# Shaping a nanobody against a GIY-YIG domain

The target is a GIY-YIG domain-containing protein from Chloroflexota.

Target sequence: MTATGKPTGEHSGSLPDSSGTYGLLLALPQSVQLRIGALGECRFETGWYVYLGSALGPGGLSARVGRHIGAQGRMHWHIDYLTRVAEVVRVGWRVGVERRECGWAQAVGGWPGARLALARFGASDCRCDTHLWTFSEQPDLARLPGAIALLDLAEPLP

Starting nanobody, numbered sequentially along the chain: QVQLQESGGGLVQAGGSLRLSCAASGRTDGIFKMAWFRQTPGKEREFVAAIRWIAGTTLYADSVKGRLTISRGNAKNTVSLQMNVLKPDDTAVYYCAARAFIDGEIKVYWGQGTQVTVSS

Modelled complex:
């Protein structure tokens, strides 16, 4: 559990194969316009994004989050379009079969500086306003509700 | 497993240029960052340049800014290091590194290195 430091922390981290709920912190280095399935043409401003999702399928958290980090393969979910141009820099996650992503999306929407990035993004199976929030300043995924594990991909090089 | 192979090293006169290349093979779909490091005998490896795989954002050591440029190569799963206005102090073994998310873990892979020698 190193918070930030570096000399003590190794760069390694792991996610389990278990089912769970996760949040992605994404960095978008320049504004883009994307066509996202049924949502159509969507504009994304430079900045920080937080996406909430669940990993209830085969391979659980490891497989689902790995797909987002690698950002390769076919387009399937709304988030797949964004990860092609934005970089996942941190993941927050919690094991369990309960779908918490809607509650997490509501919580993130209440964070300082949160703005709705795109209505109904990632929310086709629920009534949430969105599962994608945008920020001008880097938000802190540690604020996600409950006992959260964190994986940092933006750590210094060895 | 990810395998990295550097190429393009060699002997060059001061003020000259070289282009290094690094090809990744194996389980490359998990790579999210690639970098160049260099090492002279008796010293620790030092950071040279890095590129975030998806976003394309780059970072450079102060000692090489303006002279060395990291970019994604034309071939799939490659990165390049364009080295201009080379100095004798740039003489080193240059190593390619990759950070990848594989099997639930973040892993670091290293190439074997390629020698760059800059003569006065």
């Amino acid at each position: 559990m190193t918070a930030t430091g570096k000399p003590t922390g190794e760069h390694s981290g792991s996610l389990p194969d278990s089912s769970g709920t996760y949040g992605l912190l994404l960095a978008l280095p320049q504004s883009v316009q994307l066509r996202i399935g049924a949502l159509g043409e969507c504009r994304f401003e430079t900045g920080w994004y937080v996406y909430l999702g669940s990993a209830l399928g085969p391979g659980g958290l490891s497989a689902r989050v790995g797909r987002h980090i690698g950002a390769q393969g076919r387009m399937h979910w709304h988030i797949d379009y964004l990860t092609r141009v934005a970089e996942v820099v941190r993941v927050g996650w919690r094991v369990g079969v309960e779908r918490r992503e809607c509650g997490w999306a509501q919580a993130v929407g209440g964070w300082p500086g949160a703005r709705l990035a795109l209505a109904r993004f990632g929310a086709s199976d629920c009534r949430c306003d969105t599962h994608l929030w945008t920020f001008s300043e880097q938000p802190d995924l540690a604020r996600l509700p409950g006992a959260i594990a964190l994986l940092d991909l933006a750590e210094p090089l060895p | 497993q990810v395998q990295l192979q550097e190429s393009g090293g060699g002997l060059v006169q001061a003020g000259g240029s070289l282009r290094l290349s690094c090809a990744a093979s194996g389980r490359t779909d998990g790579i999210f960052k690639m970098a160049w490091f260099r090492q002279t005998p008796g010293k620790e490896r030092e950071f040279v340049a890095a590129i975030r795989w998806i976003a394309g954002t780059t970072l450079y050591a102060d000692s090489v800014k303006g002279r060395l440029t990291i970019s994604r190569g034309n071939a799939k799963n490659t990165v390049s290091l364009q080295m201009n206005v080379l100095k004798p102090d740039d003489t080193a073994v240059y190593y390619c590194a990759a950070r990848a998310f594989i099997d639930g873990e973040i892993k670091v892979y290293w190439g074997q290195g390629t020698q760059v020698t800059v003569s006065s």

All structures and outcomes here are computed predictions rather than measurements, and real binding may differ.

## The aromatic pair of CDR1 and CDR3

What F32Y/F101L does to predicted binding is weaken it. In the starting binder, both phenylalanines rest against target I69, and F101 also meets target L15 and G66. The variant cannot be placed reliably on the target. Disruption of this hydrophobic cluster is plausible, but neither substitution can be singled out.

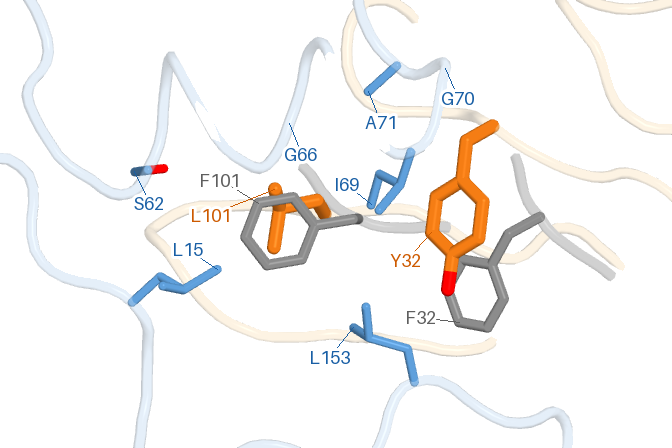
F32Y/F101L near target L15, G66 and I69, with old side chains gray, new ones orange and target residues blue. Dashes in these pictures mark polar contacts in a single prediction; only those that persist from model to model count as bonds in the text.

## The CDR2 and CDR3 loops

The A55F variant, set against the template (the best design so far), is a weaker binder in the model. The binder's A55 only grazes target V85. A phenyl ring may be too large here, although the variant's pose is too uncertain to tell.

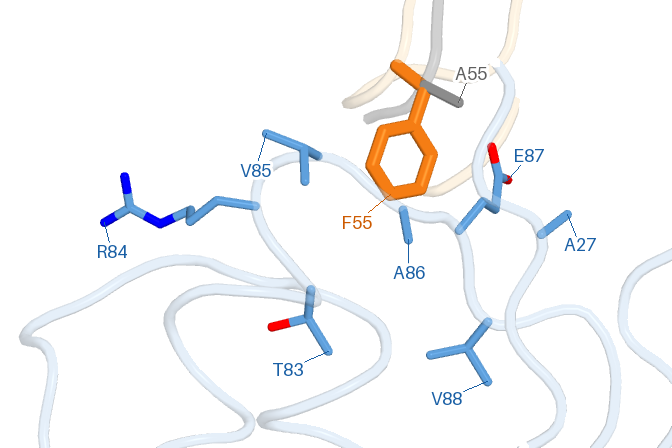
A55F laid onto the template's pose, near target V85, A86 and E87.

With G104F, the modelled association seems to deteriorate. In CDR3, the backbone of G104 hydrogen bonds to target S62 and to the backbone of target L15. Phenylalanine gives up both bonds and leans on target S62 and A63. The binder shifts and its F101 leaves target I69, losses that new contacts with target L153 and P156 apparently cannot repay.

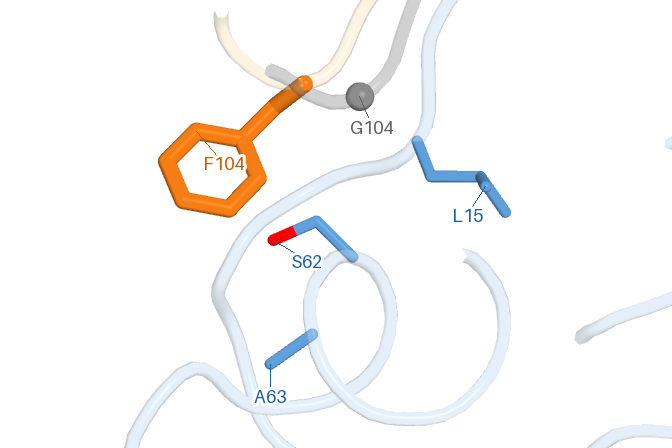
G104F beside target L15, S62 and A63.

I54G/F101Y leaves the nanobody a weaker predicted binder. Removing the CDR2 isoleucine side chain reduces its packing on target A71 and R84 to faint contacts around R84. The tyrosine keeps the phenylalanine's partners, adds target L151 and hydrogen bonds to the backbone of target S62. Either the lost packing or the cost of burying a hydroxyl could be responsible.

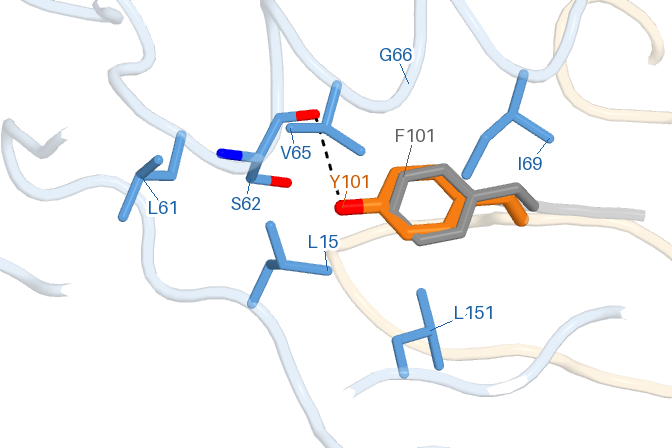
F101Y among target L15, S62, I69 and L151.

Introducing I102V/I106V into CDR3 increases the expected affinity. Position 102 has no lasting target contact with either side chain. I106 lies against target L151 and L153 and pairs its backbone with that of target G13, whereas the shorter valine keeps only L153. These contacts do not explain the gain. Both substitutions pass into the template.

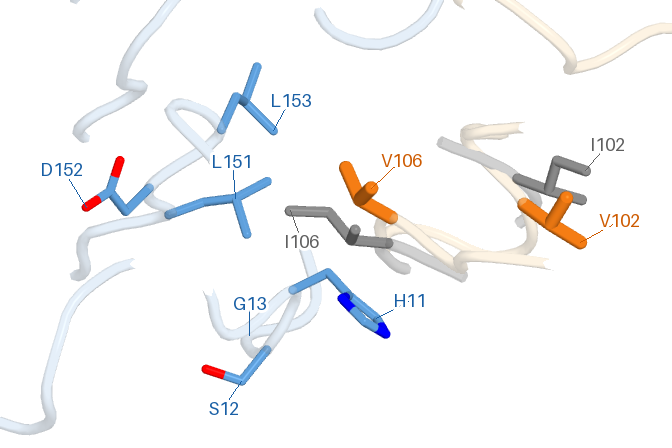
I102V/I106V with target G13, L151 and L153.

If F101L is made in this template, predicted binding goes down sharply. The phenylalanine spans target L15, in a loop, and G66 and I69, on a helix, while leucine reaches only L15. A broad ring probably suits the flat surface that a glycine leaves on a helix.

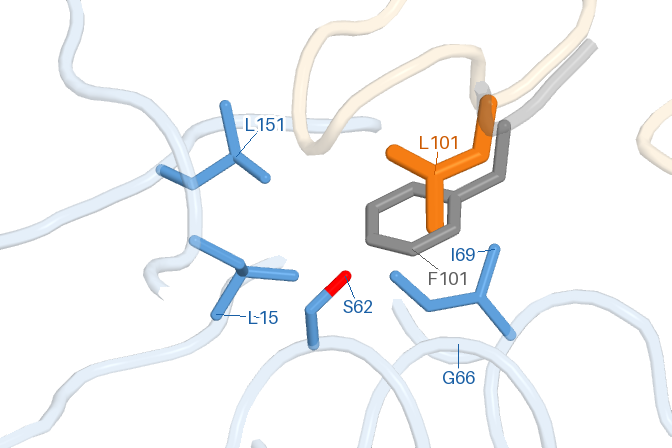
F101L facing target L15, G66 and I69.

What W53L does to computed binding is leave it about as it is. Neither side chain at this CDR2 position engages the target steadily. The binder's R99 loses a hydrogen bond to the backbone of target L153, at little apparent cost. The template keeps W53.

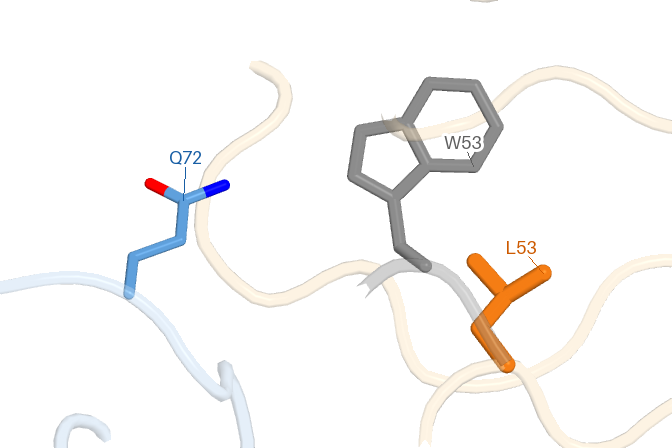
W53L near target Q72.

## CDR3 along the target's N-terminal loop

Set against the template, the G104N variant is predicted to bind more weakly. Asparagine preserves the backbone bond to target L15 and hydrogen bonds to target D17 and S62, yet the binder moves. The extra polar contact may not offset the cost of fitting a side chain here.

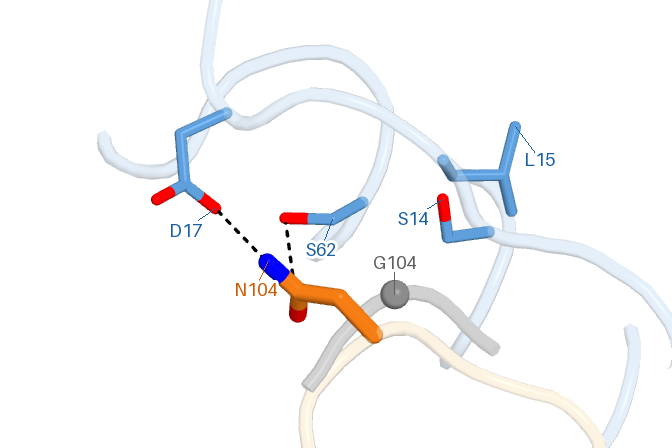
G104N beside target L15, D17 and S62.

With E105V, the association is expected to deteriorate. Glutamate lies against target S14, and valine touches both S14 and G13, so no lost contact accounts for the result. A branched, nonpolar residue may be less suited to this polar stretch of the target.

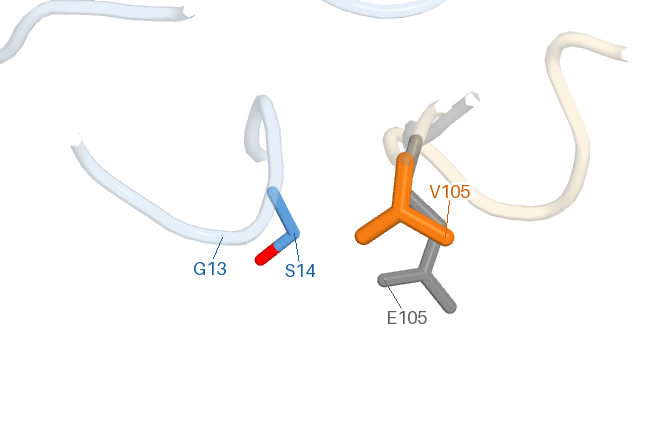
E105V alongside target G13 and S14.

## CDR1 and CDR2 near target E87

K33A/W53L makes the nanobody a stronger binder in the prediction. Alanine removes the salt bridge between the CDR1 lysine and target E87, which the new leucine only brushes. Meanwhile, the binder's R52 gains hydrogen bonds to the backbones of target V88 and L153, and the backbone of its D29 bonds to target Q72.

Because W53L alone changes little, K33A is the likelier cause, though the two may cooperate. Removing the lysine perhaps lets the similarly charged R52 settle against the target. Both substitutions join the template.

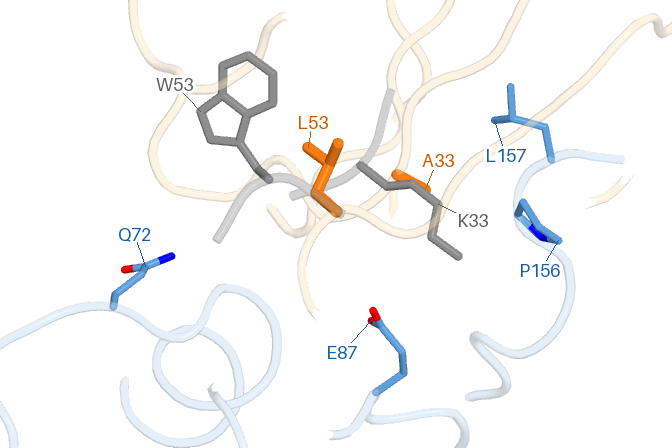
K33A/W53L with target Q72, E87 and P156.

## CDR3 at target L15 and the neighboring helix

Introducing L53W/G104S decreases the modelled affinity. Serine retains hydrogen bonds to target L15 and S62, tryptophan gives up the faint contact with target E87, and the binder's D29 releases target Q72. Since exchanging leucine and tryptophan matters little in the earlier template, suspicion falls on serine, although this variant does not isolate it.

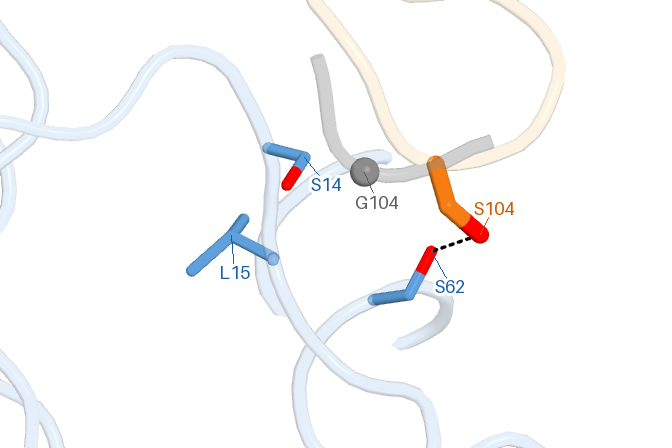
G104S beside target S14, L15 and S62.

If A33S/G104F is made, predicted binding falls steeply. Serine hydrogen bonds to target E155, while phenylalanine keeps the backbone bond to target L15 and presses on target D17 and S62. The binder repositions, gaining further contacts with target E155, but its A55 loses hold of target P29 and E87. G104F alone also shifts the pose, which suggests that bulk in CDR3 can dislodge CDR2, though A33S may contribute.

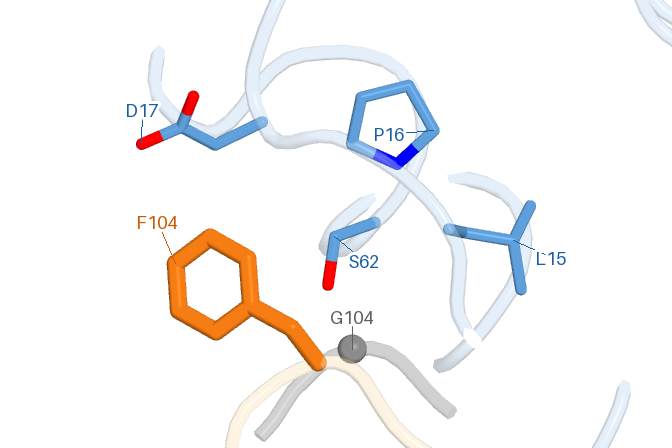
G104F near target L15, D17 and S62, with the template laid onto the variant's pose.

The effect of F101L on the current template is to weaken computed binding. Here the ring touches target L15, G66, I69 and L151, and leucine again retains only L15. The preference for phenylalanine thus persists after the changes in CDR1 and CDR2.

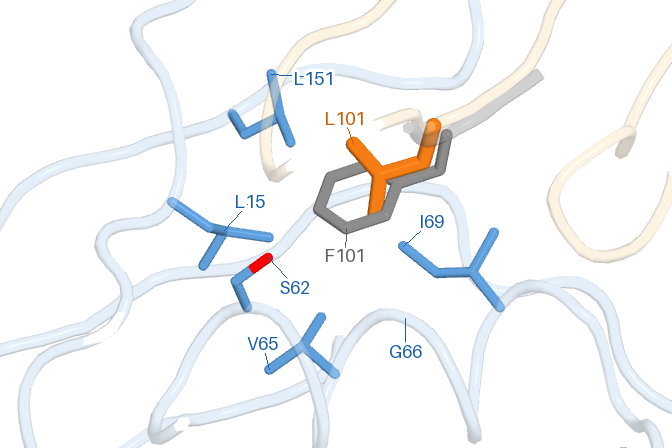
F101L among target L15, G66, I69 and L151.

The G104R variant is expected to be a weaker binder than the template. Arginine keeps the backbone bond to target L15 and forms a salt bridge with target D17, but it lies against target S62 without glycine's hydrogen bond. Even a complementary charge seems insufficient, perhaps because the loop needs the close approach or backbone geometry that glycine allows.

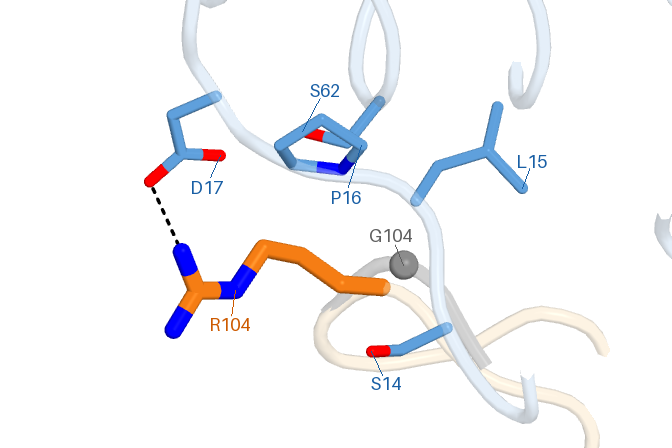
G104R beside target L15, D17 and S62.

## CDR2 at target P29

With T57I, the predicted association seems to improve. Threonine scarcely reaches target P29 and E87, whereas isoleucine fits against both. The larger nonpolar side chain probably covers the proline ring and the aliphatic part of the glutamate, outweighing the loss of the bond between binder D29 and target Q72. The substitution is retained.

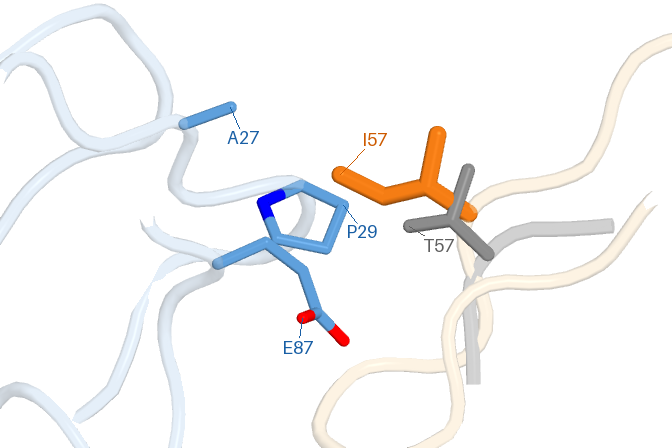
T57I with target A27, P29 and E87.

## The assembled interface

The best design carries K33A/W53L/T57I/I102V/I106V. It is predicted to bind far better than the starting nanobody, and its interface is modelled with confidence.

Final sequence: QVQLQESGGGLVQAGGSLRLSCAASGRTDGIFAMAWFRQTPGKEREFVAAIRLIAGITLYADSVKGRLTISRGNAKNTVSLQMNVLKPDDTAVYYCAARAFVDGEVKVYWGQGTQVTVSS

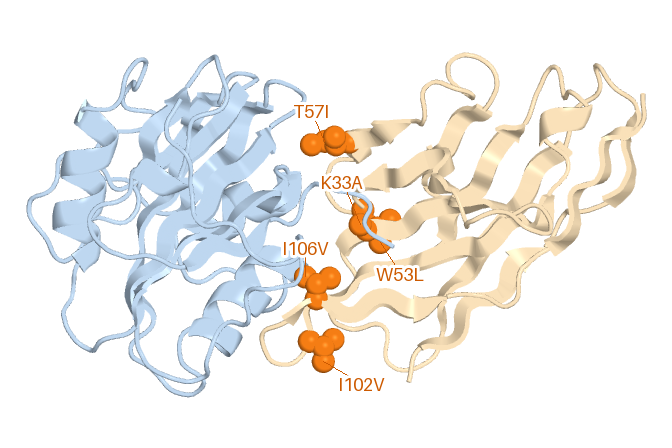
The final complex, with the target pale blue, the binder pale orange and the substituted side chains as orange spheres.

The predictions favor a binder that holds two regions of this target. In CDR3, they call for phenylalanine at 101 to cover target L15, G66, I69 and L151, and for glycine at 104 to hydrogen bond with target L15 and S62. Glutamate is preferred to valine at 105, and valines at 102 and 106 are favored as a pair. From CDR1, F32 adds packing against target I69 and L153.

Around target E87, the favored CDR2 offers arginine at 52 for a salt bridge and for bonds to the target backbone, with nonpolar I54, small A55 and nonpolar I57 supplying the packing. Alanine is preferred to lysine at binder position 33, at least alongside L53. The predictions argue against shrinking F101 to leucine, placing a bulky ring at 55, or adding a side chain at 104, even one that makes new polar contacts.